# Mutating a 74-residue minibinder

The target is a dinitrogenase iron-molybdenum cofactor biosynthesis domain-containing protein from Eubacteriales.

Target sequence: MRIAVPSHNGDIYKSCANSRQFMIFEVEDERVVSIEKRYSFIKKPEAVADLLYEYNVSVLICNDIGSRTRKAIRDHHIELIPGVIGEVNDAVIRYLSGERIGVPEYMYTCFNDEN

Starting binder: QLITVPEADGDNGSFVEREREGSKIPPLAIPTNDEENAKEILSYLKKELPELGFKNLRIEKKDGKYYVVSDPQN

Modelled complex:
Amino acid sequence: MRIAVPSHNGDIYKSCANSRQFMIFEVEDERVVSIEKRYSFIKKPEAVADLLYEYNVSVLICNDIGSRTRKAIRDHHIELIPGVIGEVNDAVIRYLSGERIGVPEYMYTCFNDEN
Amino acid sequence: QLITVPEADGDNGSFVEREREGSKIPPLAIPTNDEENAKEILSYLKKELPELGFKNLRIEKKDGKYYVVSDPQN
């Protein structure tokens, strides 16, 4: 399975749709077996979701996420864990250990990213 | 020795960092269809990824397509 995290200098980036870097974790048997850094400069919510789908991402861990990006992620059947802050590696390890991370209310929060 | 090499991913400005055997990174060539996207990539490489050590980062246009390129390292 693959986990994607919008990232900047090892920290979770504040805005999913505006992130230029994604860290992609390849996970086998609940262990991280490889990490890639991928870069995209397309600012469309649907484009981010399409790109993660093409990368075979099944889980997105992020902080802020706008309603258009949430819809596109849902339409690709990618598990969404929003409202996470801090270090990327820490968040991935905690997720894989079974810890509940993130802020479920972010699944319904309207951020001002309608642009 | 292992070096970090950015490699183009498709033709719309995306790229991935790969680890490769070698002592020098090859010249960069990231294609994109949008001049503003090319400018953003160039700015990002200069500001956020200076440790990769690209020589003479610039934008070149060919056949209606834009490329973010560098020269070979010495």

All structures and binding effects here are computational predictions, not laboratory measurements.

## Variant 1

Q: Is S14T predicted to be good or bad for binding, compared with the template (the best design so far)?

A: Neither, so the template stays. Binder loop residue Ser14 only grazes the target's Tyr39, Ser40 and Tyr55. Threonine's extra methyl lets it rest against target Ser40 and Leu51, and binder Gly13 gains a backbone hydrogen bond with target Phe41, without apparent benefit.

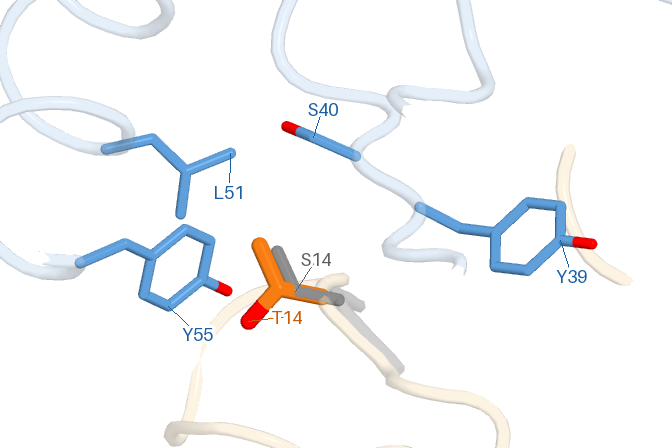
S14T (old side chain gray, new orange) beside target Tyr39, Ser40, Leu51 and Tyr55 (blue). These views use one predicted model apiece and draw its polar contacts as dashes; the text counts only contacts that most of the models share.

## Variant 2

Q: Is the T4A/S14T/Y44I/L49M variant predicted to be a better binder than the template?

A: No, a far poorer one. In the binder's helix, Tyr44 lies against target Arg20, Tyr39 and Phe41, whereas the smaller isoleucine misses Tyr39. Binder Met49 adds contact with Arg20, Thr14 touches target Ser40, and position 4 stays off the interface. The salt bridge to Arg20 passes from binder Glu40 to Glu48, and binder Asn37 loses its hydrogen bond to Phe41. Losing the ring may matter, but Y44I is not isolated.

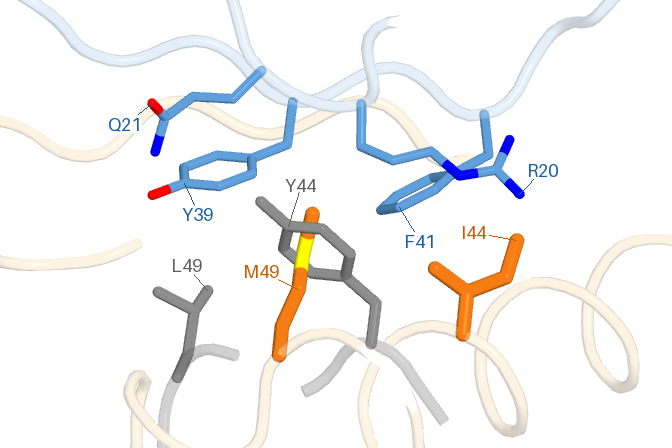
Y44I and L49M with target Arg20, Tyr39 and Phe41.

## Variant 3

Q: Does D9N/R18W/I41H/Y44I disrupt the binder's modelled association with the target?

A: Yes, severely, and no reliable complex emerges. The mutations remove the charges that pair binder Asp9 with target Arg38 and binder Arg18 with target Glu36. They also put a polar histidine where binder Ile41 meets target Phe41, and remove the binder's Tyr44 ring. Any of these could contribute.

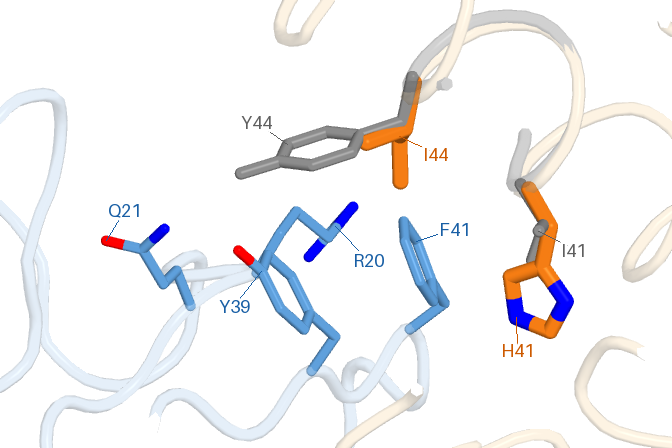
Y44I and I41H, overlaid on the template's pose, with target Arg20, Tyr39 and Phe41.

## Variant 4

Q: If built, would the N37Q variant be expected to beat the template at binding?

A: Most likely, yes, and it becomes the template. Asn37, in the binder's helix, hydrogen-bonds to the backbone of target Phe41. Glutamine keeps that bond and also packs against Phe41, probably helped by its extra methylene. Target Lys43 meanwhile switches its salt bridge from binder Glu40 to binder Glu36.

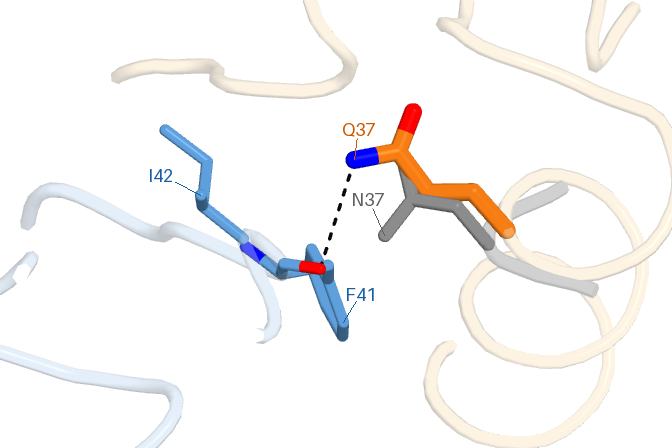
N37Q with target Phe41 and Ile42.

## Variant 5

Q: Is S14F/F15V/E17L/Q37L good or bad for predicted binding?

A: Very bad, leaving the binder's placement uncertain. The template's Phe15 and Glu17 pair as a strand with target Tyr39 and Lys37, backbone to backbone. Valine removes a ring that contacts target Tyr39 and Phe41, and leucines cannot supply the side-chain hydrogen bonds of binder Glu17 and Gln37. Binder Phe14 adds bulk too, so no single cause stands out.

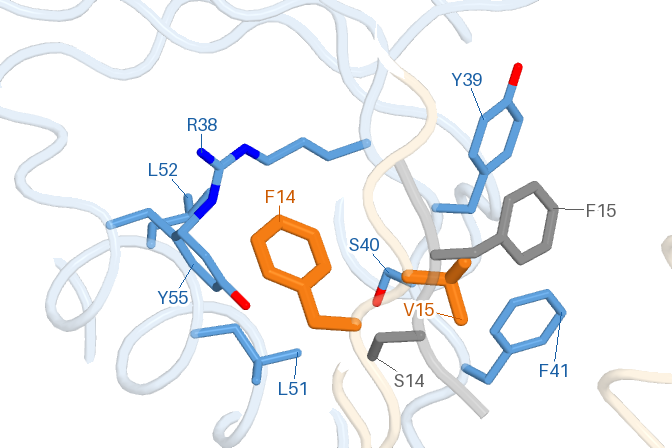
F15V and S14F with target Tyr39, Ser40, Phe41 and Tyr55.

## Variant 6

Q: Is the S14T variant a better predicted binder than the Gln37 template?

A: No, they are on par. Threonine again turns a glancing loop contact into packing against target Ser40 and Leu51, which seems to count for little.

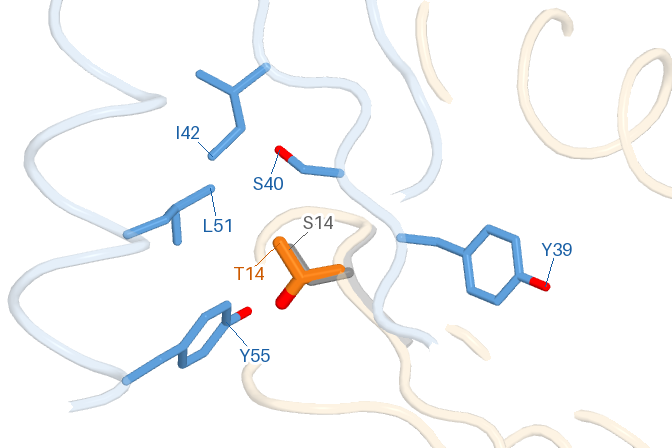
S14T with target Tyr39, Ser40 and Leu51.

## Variant 7

Q: Does A8P disrupt the predicted association?

A: No, it is essentially unaffected. Proline restricts the backbone, but this position in the binder's first strand has no lasting target contact with either residue.

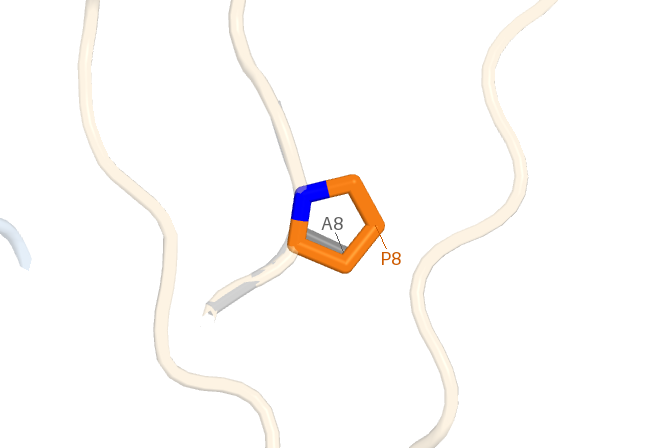
A8P, with no target residue close enough to draw.

## Variant 8

Q: Would the L2K variant be expected to outdo the template at binding?

A: Probably not; they would be even. The mutation puts a positive charge on the binder's first strand, where neither leucine nor lysine engages the target.

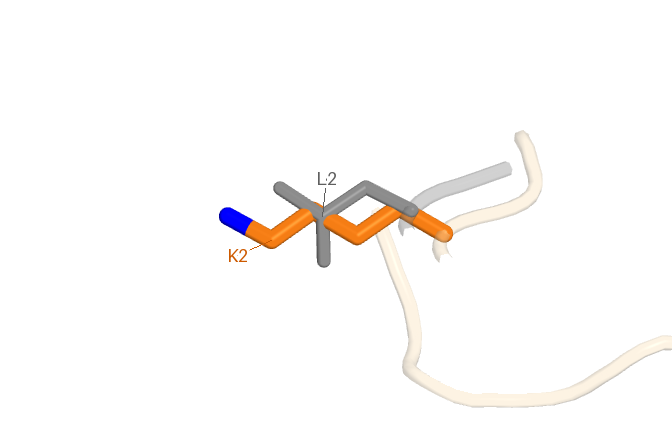
L2K, with no target residue in range.

## Variant 9

Q: Is S14G/F15V/E40D/Y44W predicted to help or hurt binding?

A: It hurts greatly, and the complex cannot be placed reliably. The binder's Phe15, Glu40 and Tyr44 all contact target Phe41. Valine offers less surface, the shorter aspartate may not reach the salt-bridge partner, target Arg20, and tryptophan may crowd the site. Glycine could also loosen the binder's loop. These effects cannot be separated.

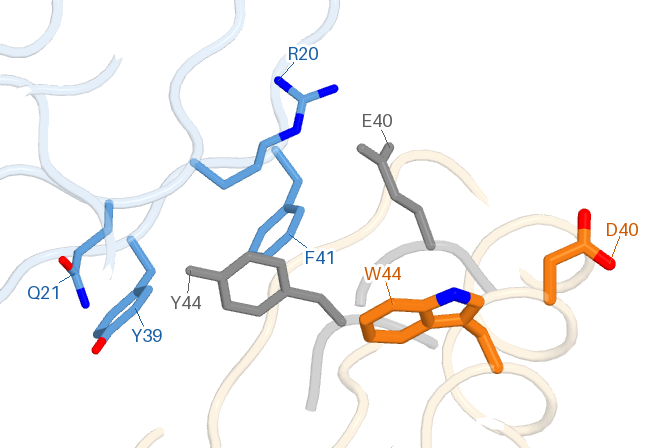
Y44W and E40D, overlaid on the template's pose, with target Arg20, Tyr39 and Phe41.

## Variant 10

Q: Is the S14F/E17Y/I41L/E48T variant modelled as a better binder than the template?

A: No, a much poorer one, with no dependable binding geometry. Binder Glu17 and Glu48 hydrogen-bond to target Tyr39 and His8 respectively, and both carboxylates are removed. Leucine reshapes a side chain that meets target Phe41, while phenylalanine enlarges the binder's loop. Which change matters most is unresolved.

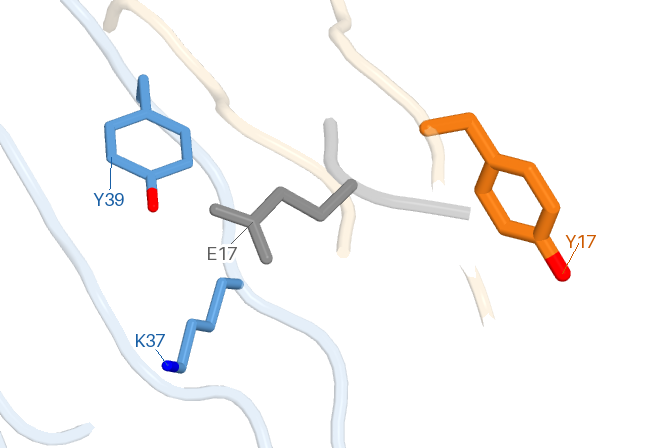
E17Y, overlaid on the template's pose, with target Lys37 and Tyr39.

## Variant 11

Q: Does F15Y disrupt the modelled association?

A: Yes, severely. Tyrosine keeps the binder strand's backbone pairing with target Tyr39 and its packing against Tyr39 and Phe41, although binder Glu48 loses its bond to target His8. The contacts hardly explain so large a drop. Possibly the added hydroxyl is poorly accommodated among the aromatic rings.

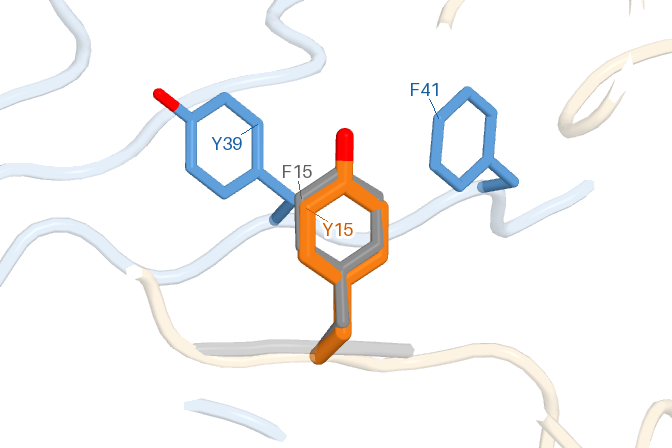
F15Y with target Tyr39 and Phe41.

## Variant 12

Q: If made, would the S14T/F15L/A29R/Y44F variant be expected to bind better than the template?

A: Probably not; it would fall far short. Binder Leu15 keeps the strand pairing but loses target Phe41, and Phe44, lacking the hydroxyl, loses target Arg20. The binder's Glu48 and Leu49 also let go of target His8 and Tyr39. Binder Thr14 touches target Ser40 and Ile42, and Gly13 gains a backbone bond, while Arg29 makes no steady contact. Thinner packing around the aromatic residues is a plausible cause.

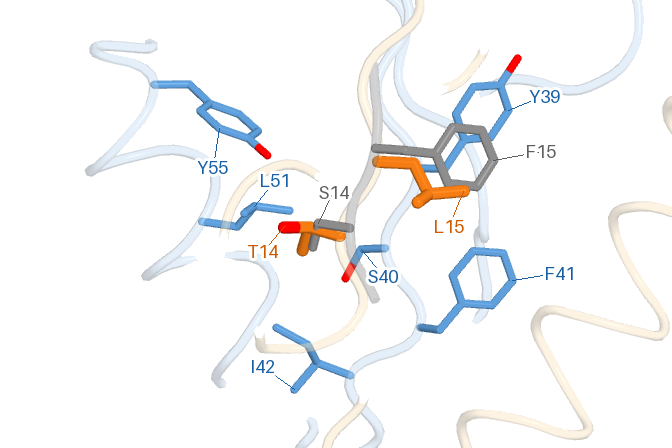
F15L and S14T with target Tyr39, Ser40, Phe41 and Ile42.

## Variant 13

Q: Is N12D good or bad for predicted binding?

A: Neither, so it is not kept. Binder loop residue Asn12 brushes target Ile42. Aspartate sits more closely against it, but isoleucine offers the new charge no partner.

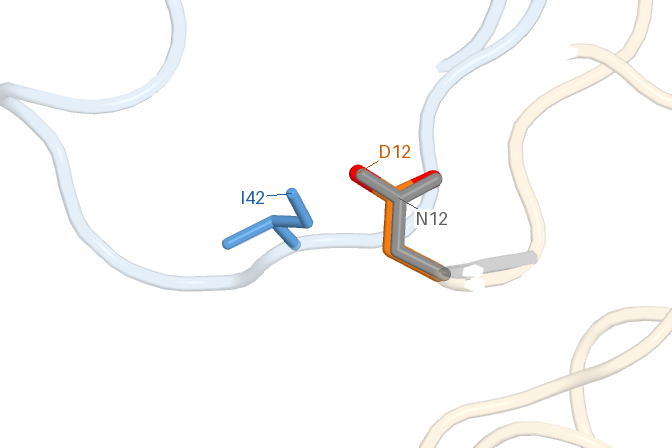
N12D with target Ile42.

## Variant 14

Q: Is the N12D/S23D/L52F/Y66W variant predicted to be a better binder than the template?

A: Yes, and all four mutations enter the template. Binder Asp12 only skims target Ile42, as asparagine did. Loop positions 23 and 52 and strand position 66 have no steady target contact before or after, so contacts do not explain the gain. N12D alone was neutral. The other mutations might stabilize the binder's fold, but none is isolated.

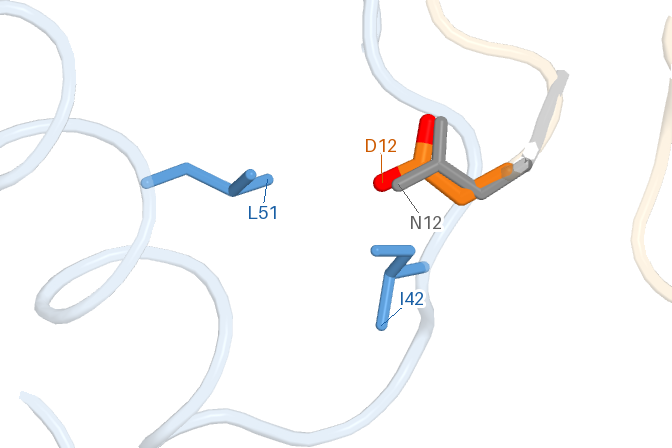
N12D with target Ile42 and Leu51.

## Variant 15

Q: Does D12F/V16T/E40A/L49Q disrupt the predicted association?

A: Yes, drastically, with no trustworthy complex modelled. Alanine removes binder Glu40's salt bridges to target Arg20 and Lys43. Polar residues replace binder Val16, which lies against target Glu36 and Arg38, and binder Leu49, which meets target Tyr39. Phenylalanine adds bulk to the binder's loop. The damage may be shared.

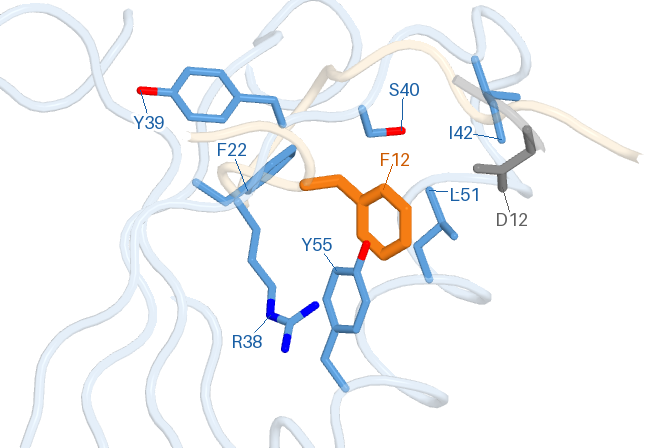
D12F, overlaid on the template's pose, with target Tyr39, Ser40, Ile42 and Leu51.

## Variant 16

Q: Would the I41R variant be expected to beat the template at binding?

A: Probably not; it would fall far behind, with no reliable placement on the target. Ile41, in the binder's helix, presses against target Phe41. A long, charged arginine presumably suits this hydrophobic contact poorly, and it may also disturb the binder's own packing.

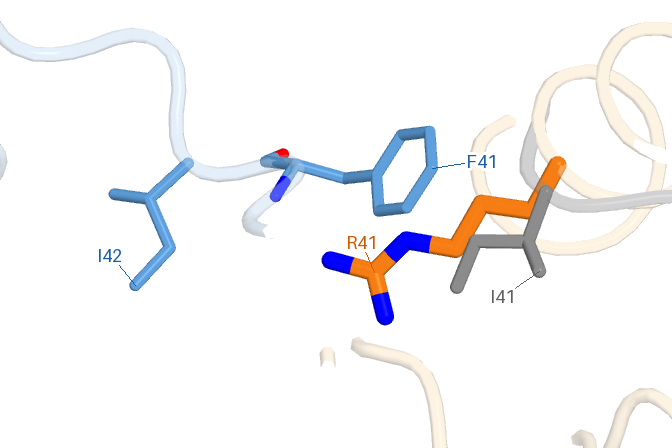
I41R, overlaid on the template's pose, with target Phe41 and Ile42.

## Variant 17

Q: Is R18L/E36D/Q37I/Y44Q predicted to be good or bad for binding?

A: Very bad, and the complex is left uncertain. Leucine removes binder Arg18's salt bridge to target Glu36, while aspartate shortens the binder's own Glu36, which pairs with target Lys43. Around target Phe41, the binder loses both the Gln37 amide and the Tyr44 ring. No one loss can be singled out.

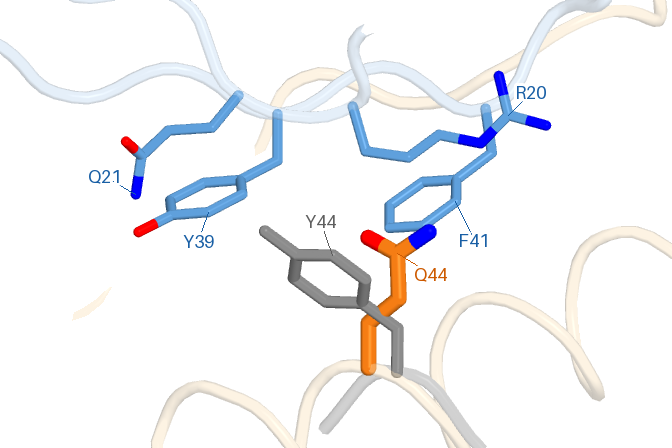
Y44Q, overlaid on the template's pose, with target Arg20, Tyr39 and Phe41.

## Variant 18

Q: Is the D9S/F15L/E17D/E48A variant a better predicted binder than the template?

A: No, it is far poorer and finds no convincing position. Serine cannot replace binder Asp9's salt bridge to target Arg38, nor alanine binder Glu48's hydrogen bond to target His8. On the pairing strand, leucine removes the Phe15 ring and aspartate shortens Glu17, both of which contact target Tyr39. Several losses probably combine.

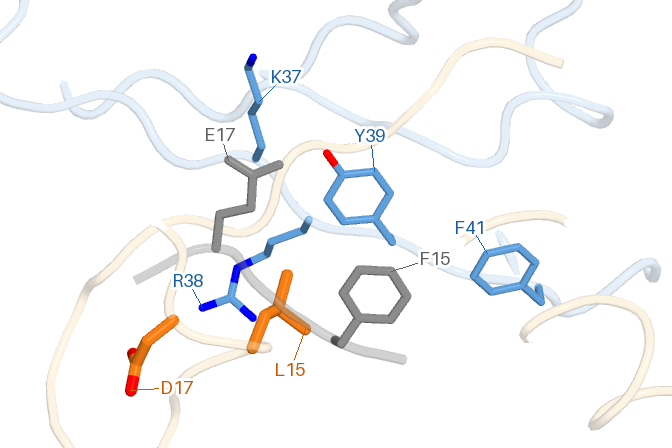
F15L and E17D, overlaid on the template's pose, with target Lys37, Tyr39 and Phe41.

## Variant 19

Q: Does R18K disrupt the modelled association?

A: Yes, severely. On the pairing strand, binder Arg18 forms a salt bridge with target Glu36, despite the like charge of target Arg38 nearby. Lysine keeps the charge but holds no steady contact. The binder shifts, and its Asp9 loses a hydrogen bond to target Tyr55. Arginine's reach and broad guanidinium group therefore seem to matter.

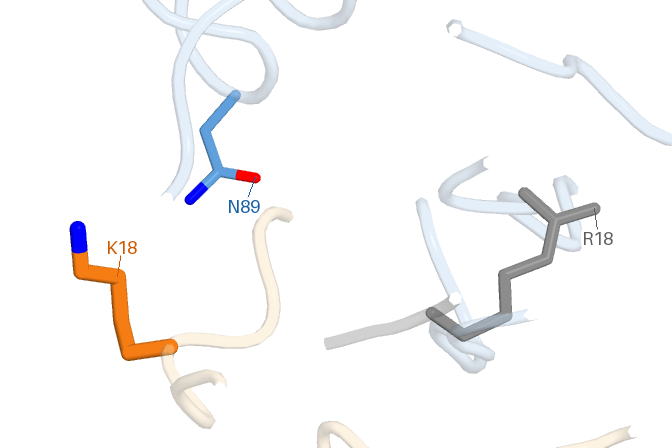
R18K with target Asn89, the template overlaid on the variant's pose.

## The resulting design

The best design is variant 14, carrying N12D, S23D, N37Q, L52F and Y66W. It is predicted to bind far better than the starting binder, with a confidently modelled interface.

Final binder: QLITVPEADGDDGSFVEREREGDKIPPLAIPTNDEEQAKEILSYLKKELPEFGFKNLRIEKKDGKWYVVSDPQN

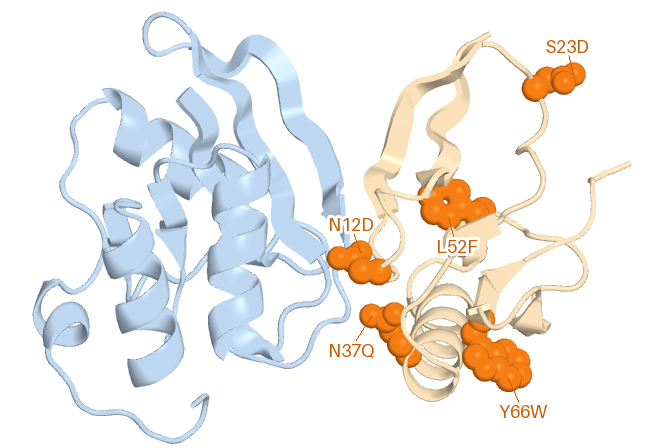
The final complex, with the target pale blue, the binder pale orange and the mutated side chains as orange spheres.

## What this target wants

The predictions favor a binder strand that pairs with target Lys37 and Tyr39, plus a helix that covers target Phe41. Single mutations give the clearest guidance for the binder: phenylalanine over tyrosine at 15, arginine over lysine at 18, glutamine over asparagine at 37, and hydrophobic isoleucine over arginine at 41.

Combined mutations suggest, less firmly, keeping the binder's Tyr44 ring, its nonpolar Val16 and Leu49, and its acidic residues. Asp9 pairs with target Arg38, Glu17 with Tyr39, Glu36 with Lys43, Glu40 with Arg20 and Lys43, and Glu48 with His8.

Binder positions 2, 8, 12 and 14 tolerate the single mutations tried, without gain. The predictions argue against adding polarity or charge beside the target's aromatic rings, changing several contact residues at once, or assuming that a chemically similar residue is a safe substitute.